Tuning a nanobody against a DUF1016 family protein

The target, a DUF1016 family protein from a Nitrospirota bacterium: MPKANVQPLKAPDYQNLVDSIKQEITKTQDELQKQKAICYWKIGRHIAKHFLNYQGKSGYNQRLYARLTLDLKIDERTLQLTVKFHKSFPIPAARSELNCEAPVS

The starting nanobody: QVQLVESGGGSVQAGGSLRLSCAASGQTFSIALMGWFRQAPGKEREGVAALFSSDGEPYYADSVKGRFTVSLDNAKNTVYLQMNSLKPEDTALYYCAALAISGGAGDLGPPDIYWGQGTQVTVSA

Predicted starting complex, target first:
């Protein structure tokens, strides 16, 4: 809600300034969203690579997800989803140098 | 929540073209990536093409590179798959999918994947 004493500026380019600031904020939010998606894809890649080393071990996948959930405090559903995401979506493996942070419960 | 509705499937002769559409609605601001998948009878579902909603950067499976083009109309929250030089091997049920991530900047936020109902593409020899 605008304050009663705030006057319109007599600058014909003021709206352009407002739009430029909004564009910078939106651009940053969009890039962060993209980097989060790449982070999840890379998490799935790490887990999938680990499974290749343990093929044929009965029940290992479920024990691994349970242990990762305890150690990282990331929901098992999220971890399973990252593996599905990595295997399904055609994103290049050499994409982006992201800093991934696990959520702390 | 995100809802996805595909359209544009149909039957064509080999060498023909089709254009699929997928309209997204709901909390579309949370969509980070949209893509197309397909599943032929007796086969596993496979990724075909995807793009980031932020900049439209596209990615393709090797089997469709040069023939298919994925694109995004942000104003309509709609992703398209232009399929050219179609082969009988492209026959499948095609699904739209979206990866959504909720949460603010500086928080990784939980992801979700949303799926459409699928649209059939049939390519005759």
């Amino acid at each position: 809600m605008p304050k009663a004493n705030v006057q319109p500026l007599k600058a014909p380019d003021y709206q352009n300034l407002v739009d430029s600031i909004k564009q910078e904020i939106t651009k940053t939010q969009d890039e962060l969203q993209k980097q989060k998606a790449i982070c999840y894809w890379k998490i799935g890649r790490h887990i999938a690579k680990h499974f290749l080393n343990y093929q044929g071990k009965s029940g290992y996948n479920q024990r691994l997800y349970a242990r990762l959930t305890l150690d990282l405090k990331i929901d098992e559903r999220t971890l399973q989803l990252t593996v599905k995401f990595h295997k399904s979506f055609p994103i290049p493996a050499a994409r982006s140098e992201l800093n991934c942070e696990a959520p702390v419960s | 929540q995100v809802q996805l509705v595909e359209s544009g499937g149909g039957s064509v002769q080999a060498g023909g073209s089709l254009r699929l559409s997928c309209a997204a609605s709901g909390q579309t601001f949370s969509i980070a990536l949209m893509g197309w998948f397909r599943q032929a009878p007796g086969k596993e579902r496979e990724g075909v093409a995807a793009l980031f909603s932020s900049d439209g950067e596209p990615y393709y499976a090797d089997s469709v590179k040069g023939r298919f083009t994925v694109s995004l109309d942000n104003a309509k929250n709609t992703v398209y798959l232009q399929m050219n030089s179609l082969k009988p091997e492209d026959t499948a049920l095609y699904y739209c999918a979206a990866l959504a991530i909720s949460g603010g900047a500086g928080d990784l936020g939980p992801p979700d994947i949303y799926w459409g109902q699928g649209t059939q593409v049939t390519v005759s020899a």

The site is mostly helical. The nanobody meets the target's D30 to Y40 stretch, a second stretch from R77 to S88, and the following loop from F89 to R95. Numbering runs sequentially along each chain, not by an antibody scheme, and mutations are always in the binder. Every structure and binding outcome here is a computer prediction, not a measurement.

We begin with L33T+S54I+L108R+D112P. In CDR1, L33 touches target F85, F89 and I91, while S54 in CDR2 meets target D30. In CDR3, L108 lies against target K36, C39 and Y40, and D112 pairs with target R77. Might this variant be expected to bind more poorly? Yes, much more poorly, with no reliable placement. Losing two leucines and a salt bridge could explain it.

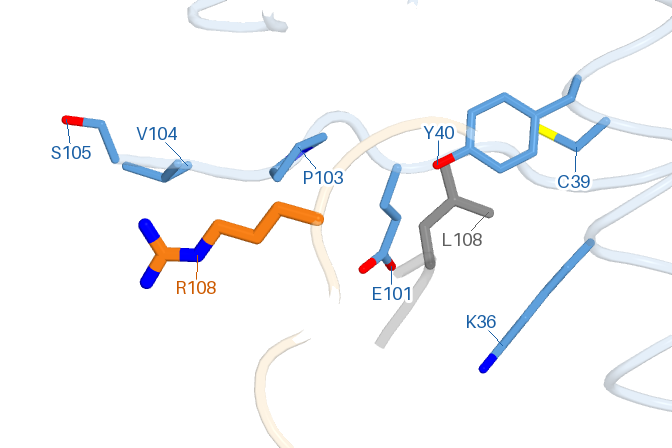
L108R on the earlier pose near target K36, C39 and Y40, with the old side chain gray, the new one orange and target residues blue. Only one of the repeated predictions is pictured each time, with dashes for its possible hydrogen bonds; the description keeps to bonds found in a majority of the models.

Round 2 tries S54P+A100R+G109S+P111A. S54 touches target D30 and A100 has no steady partner. G109's backbone hydrogen-bonds to target Y40, and P111 rests against target Y40, T78 and L81. Does this cost us any binding? Yes, the predicted loss is large, and the pose is uncertain. Alanine may leave the space at 111 underfilled.

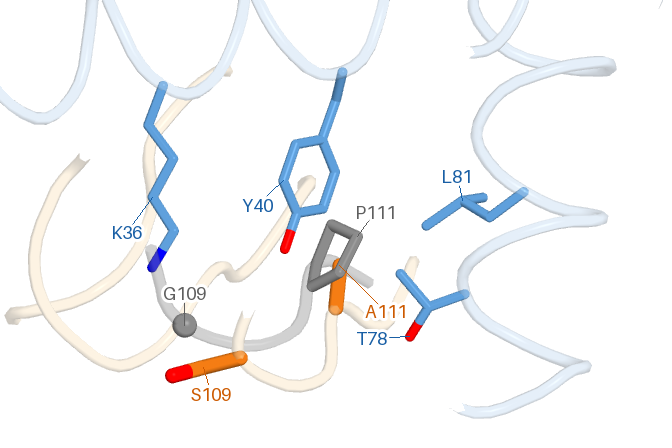
P111A and G109S beside target Y40, T78 and L81.

G109F+P110V+D112Y changes G109 and P110, which bond to and graze target Y40 respectively, and D112, the partner of target R77. Does it gain or lose affinity against the running best? It is predicted to lose affinity, and no dependable pose emerges. Glycine may allow a turn that bulkier residues resist.

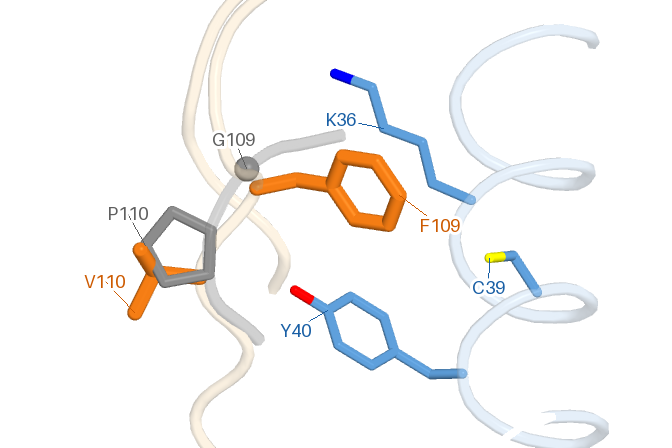
G109F and P110V near target K36, C39 and Y40.

Next comes L33V+E57K+A97L+L108F. L33 and L108 sit on the target's F85/F89/I91 and K36/C39/Y40 patches, E57 pairs with target K34 and R95, and A97 brushes target F89. Might we expect poorer binding? Yes, poorer binding is expected. K57 pairs with target E97 instead, and L97 settles against target F89, but V33 loses target I91 and F108 loses target K36. The new contacts apparently fail to repay the old ones.

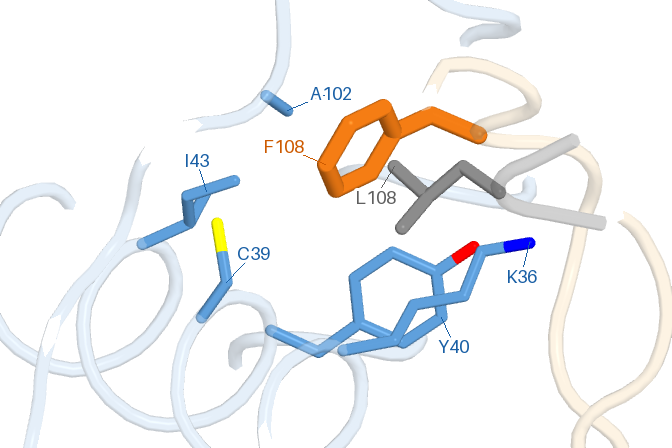
L108F near target K36, C39 and Y40, with the old binder laid onto the new pose.

In A50W+F52L+L108F, A50 starts against target F89, F52 against target K34 and I38, and L108 against target K36, C39 and Y40. Is there a cost in binding? Yes, a heavy one is predicted, and the complex is left unresolved. Tryptophan may be too large for a spot that alanine fits.

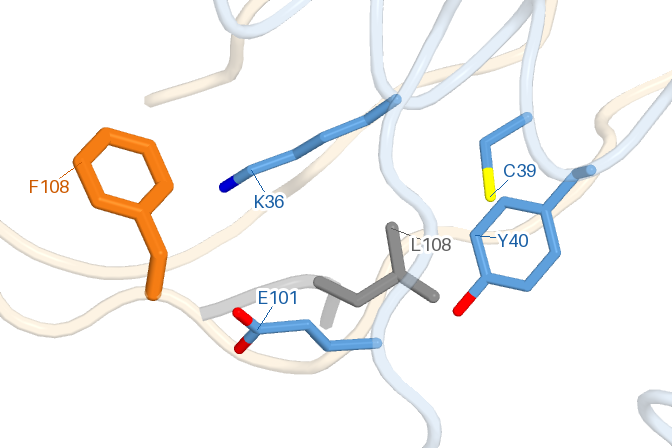
L108F on the earlier pose, near target K36, C39 and Y40.

Round 6 is F52D+E57F+Y59L+P111L. F52 covers target K34 and I38, E57 pairs with target K34 and R95, Y59 lies along target P90 to P92, and P111 meets target Y40, T78 and L81. Does affinity rise or fall? It is predicted to fall sharply, with no trustworthy pose. Stripping CDR2 of its existing rings and charge pairing together is a plausible cause.

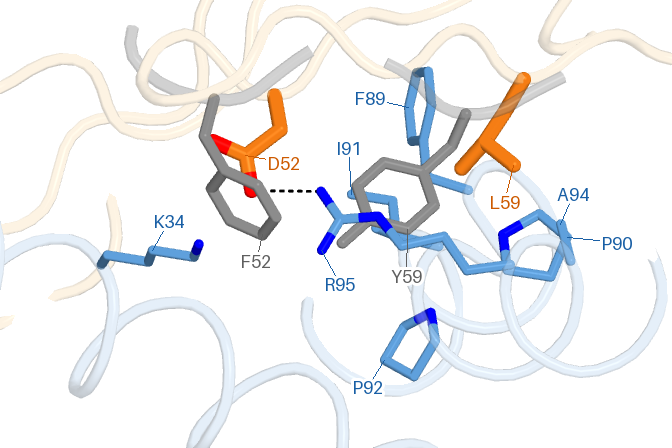
Y59L and F52D near target K34 and F89 to P92.

L33V+A50Y+F52P+P111L alters the residues touching target F85/F89/I91, F89, K34/I38 and Y40/T78/L81, in that order. Should this variant bind more poorly? Yes, far weaker binding is expected, and its position is unclear. Tyrosine may crowd position 50, and proline could distort the CDR2 backbone.

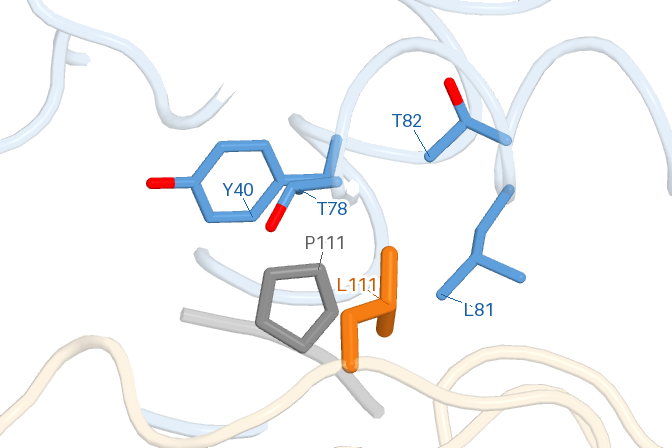
P111L among target Y40, T78, L81 and T82.

Now take D55E+L99F+D107E+G109Q. D55 forms a salt bridge with target K34, L99 touches target A37 and F85, and D107 and G109 make backbone hydrogen bonds to target K36 and Y40. Do we give up any binding? Yes, a great deal in the prediction, which finds no convincing pose. Every side chain grows, so crowding is one possibility.

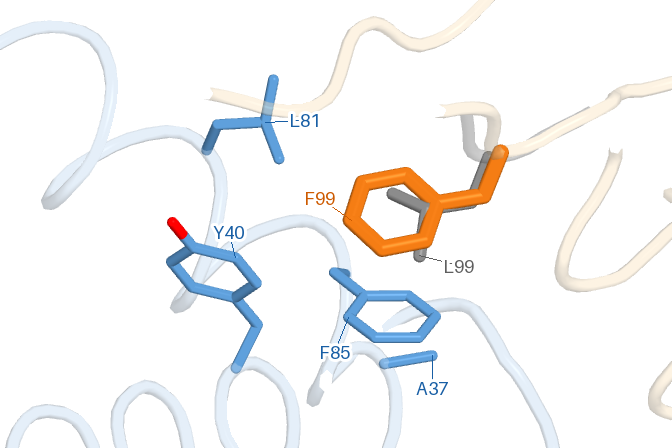
L99F on the earlier pose, near target A37, Y40, L81 and F85.

Round 9 brings G35Q+F52V+E57Q+I101L. G35 has no steady contact, F52 meets target K34 and I38, E57 pairs with target K34 and R95, and I101 touches target K36, A37 and Y40. Is affinity gained or lost? Neither; predicted affinity is about the same, in a different pose. Q35 reaches target F89 and hydrogen-bonds to the target's P90 backbone, V52 keeps only target I38, Q57 disengages, and L101 moves to target Q33. Gains seem to offset losses, and the starting design remains the running best.

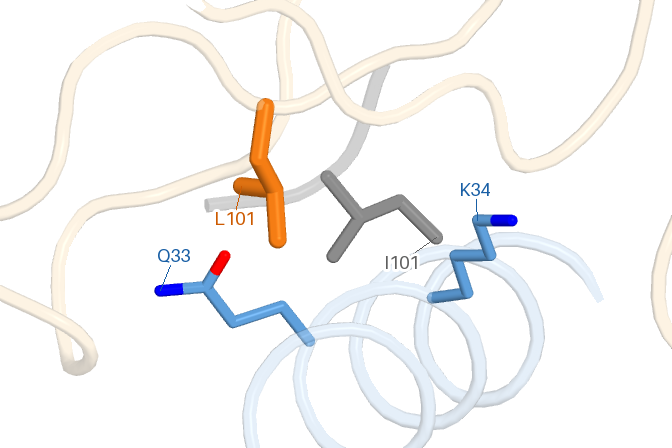
I101L near target Q33 and K34, with the old binder laid onto the new pose.

L33G+G35A+Y59Q changes the unengaged G35, along with L33 and Y59, which together cover target F85 and F89 to P92. Might binding be expected to weaken? Yes, severely, and no firm pose is found. Glycine and glutamine probably offer this nonpolar patch too little to rest against.

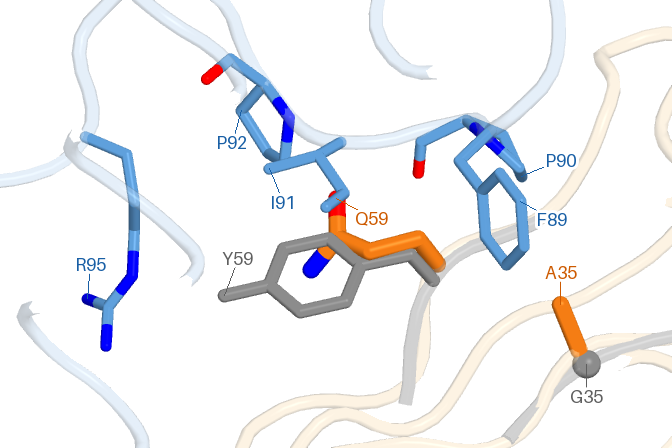
Y59Q and G35A on the earlier pose, near target F89 to P92.

With F29Q+L99K+L108V, we replace F29, which skims target Q33, L99 at target A37 and F85, and L108 at target K36, C39 and Y40. Does that cost binding? Yes, the computed loss is large, and the placement is doubtful. Lysine's charge likely suits those nonpolar neighbors poorly.

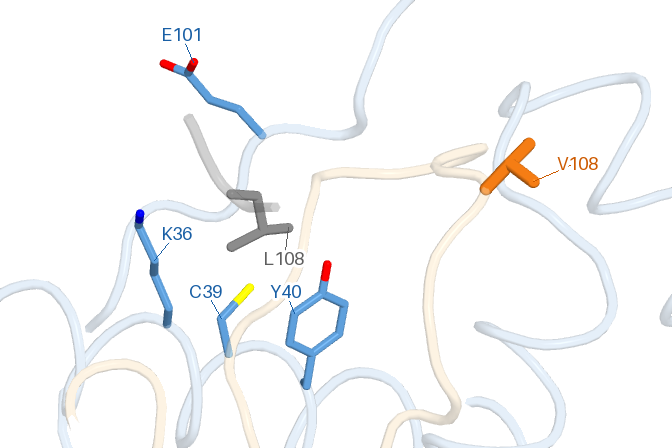
L108V on the earlier pose, near target K36, C39 and Y40.

Round 12 tests F29L+S54T+E57S+Y59W. F29 lightly touches target Q33, S54 meets target D30, E57 pairs with target K34 and R95, and Y59 lines target P90 to P92. Does it gain or lose affinity? It is predicted to lose a great deal, without a settled pose. Tryptophan may not fit where tyrosine does, though the other mutations cloud that reading.

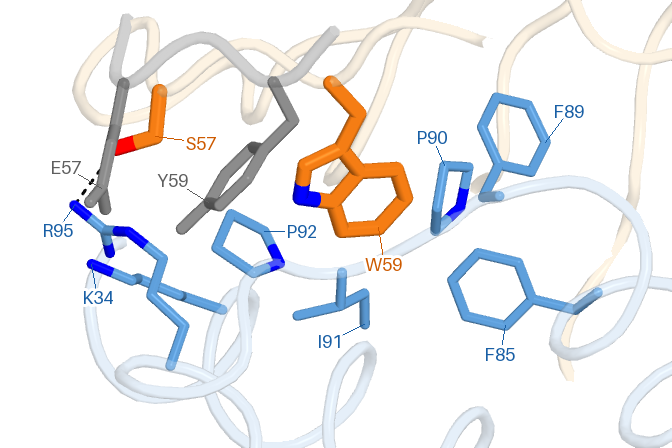
Y59W and E57S near target K34, P90 to P92 and R95.

In S54T+A105F+P111M, S54 starts at target D30, A105 only grazes target L32 and K36, and P111 touches target Y40, T78 and L81. Might this variant be expected to bind more poorly? No, it should bind better, and it becomes the running best. T54 adds target Q33, and F105 lies against target Q29 and L32. M111 touches target Y40, L81, T82 and F85, with a backbone hydrogen bond to target T78. Nearby, binder A50 shifts from target F89 to P90, and binder I113 from target L81 to F89.

Methionine's long, flexible chain may fill this hydrophobic space in a way that alanine and branched leucine cannot. Still, the three mutations share the credit, and S54T also appeared in round 12's poor variant.

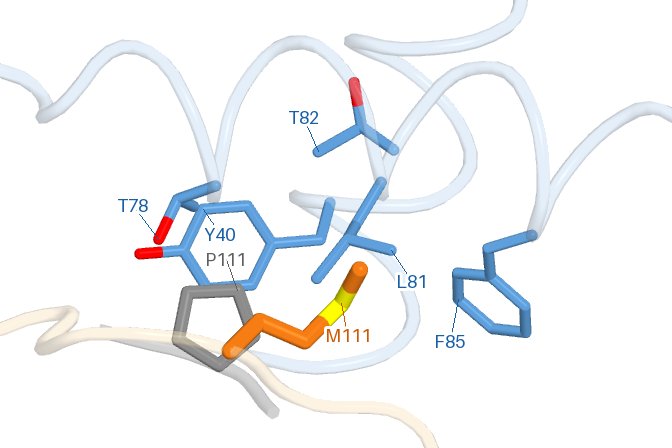
P111M among target Y40, T78, L81, T82 and F85.

On that background comes L33I+P58A+S102P+G103R. L33 now touches target F85 and F89, P58 and S102 lack steady partners, and G103's backbone bonds to target K36. Does this cost us anything? No, predicted binding improves, and all four mutations join the running best. I33 adds target A37, while R103 lies along target Q29, D30 and Q33 and forms a salt bridge with D30. P102 makes a backbone hydrogen bond to target K36 as binder D107 loses its own, and binder F105 reaches target I25. The charge pair and a stiffer loop may both help. A58 stays unengaged, so contacts reveal no role for it.

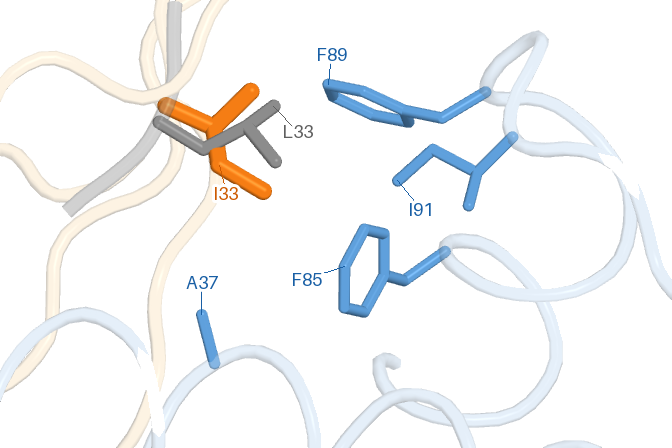
L33I beside target A37, F85, F89 and I91.

Round 15 applies T54I+R103E+G106K. T54 touches target D30 and Q33, R103 pairs with target D30, and G106 brushes target K36. Is affinity gained or lost against the running best? A large loss is predicted. I54 meets target D30, E31 and K34, but neither E103 nor K106 holds a contact, and binder P102 loses its bond to target K36. Putting an acid where arginine paired with aspartate is the likeliest problem, although it is not tested alone.

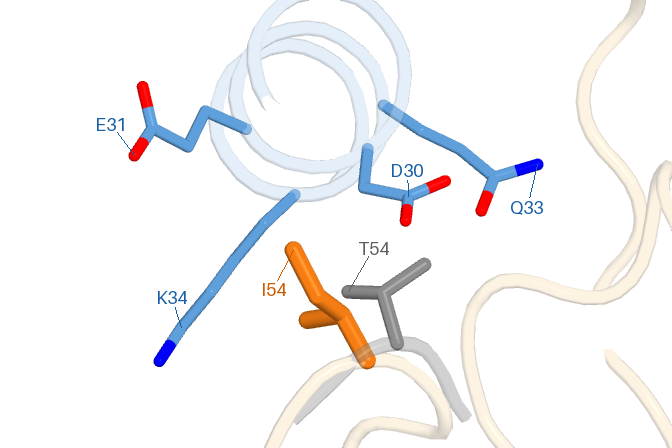
T54I near target D30, E31, Q33 and K34.

I33L+Y59N+D112G changes I33 at target A37, F85 and F89, Y59, which now touches target P92 and hydrogen-bonds to target R95, and D112 at target R77. Might we expect poorer binding? Yes, poorer binding is expected. L33 loses target A37, N59 retains only target P92, and G112 merely grazes target L81. Shorter side chains at 59 and 112 give up polar links to the target's arginines, which probably contributes.

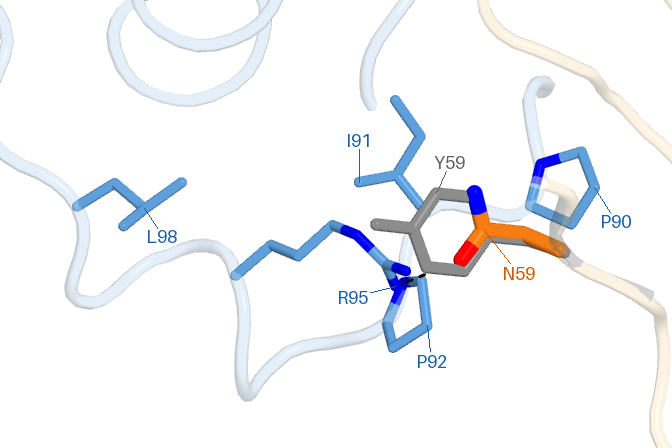
Y59N near target P90, I91, P92 and R95.

The best design overall is round 14's, carrying L33I+S54T+P58A+S102P+G103R+A105F+P111M. It is predicted to bind far better than the start, with a confidently modelled interface.

Its sequence: QVQLVESGGGSVQAGGSLRLSCAASGQTFSIAIMGWFRQAPGKEREGVAALFSTDGEAYYADSVKGRFTVSLDNAKNTVYLQMNSLKPEDTALYYCAALAIPRGFGDLGPMDIYWGQGTQVTVSA

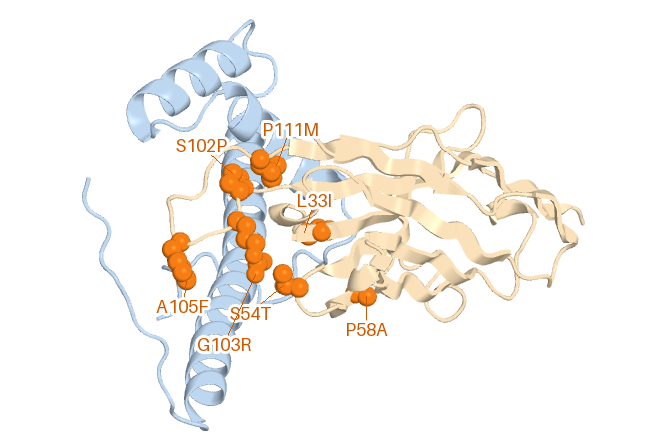
The whole final complex, with the target pale blue, the binder pale orange and side chains that differ from the start as orange spheres.

So what does this target want? The predictions favor hydrophobic cover for its A37, Y40, L81, F85 and F89, supplied by binder I33, F37, L99, I101, L108, M111 and I113. They also favor aromatic rings on the binder: F105 against target I25 to L32, F52 at target K34 and I38, and Y59 at target P92 and R95. Around these sit matched charges, with binder R103 facing target D30, binder D55 and E57 facing target K34, E57 also reaching target R95, and binder D112 facing target R77. CDR3's backbone hydrogen-bonds to target K36 and Y40.

On the binder, the predictions discourage bulk at 50, replacing G109, small or polar residues at 33, charge at 99 or 108, an acid at 103, and giving up Y59 or D112. Because every round combines mutations, these are leanings, and no single residue's effect is established.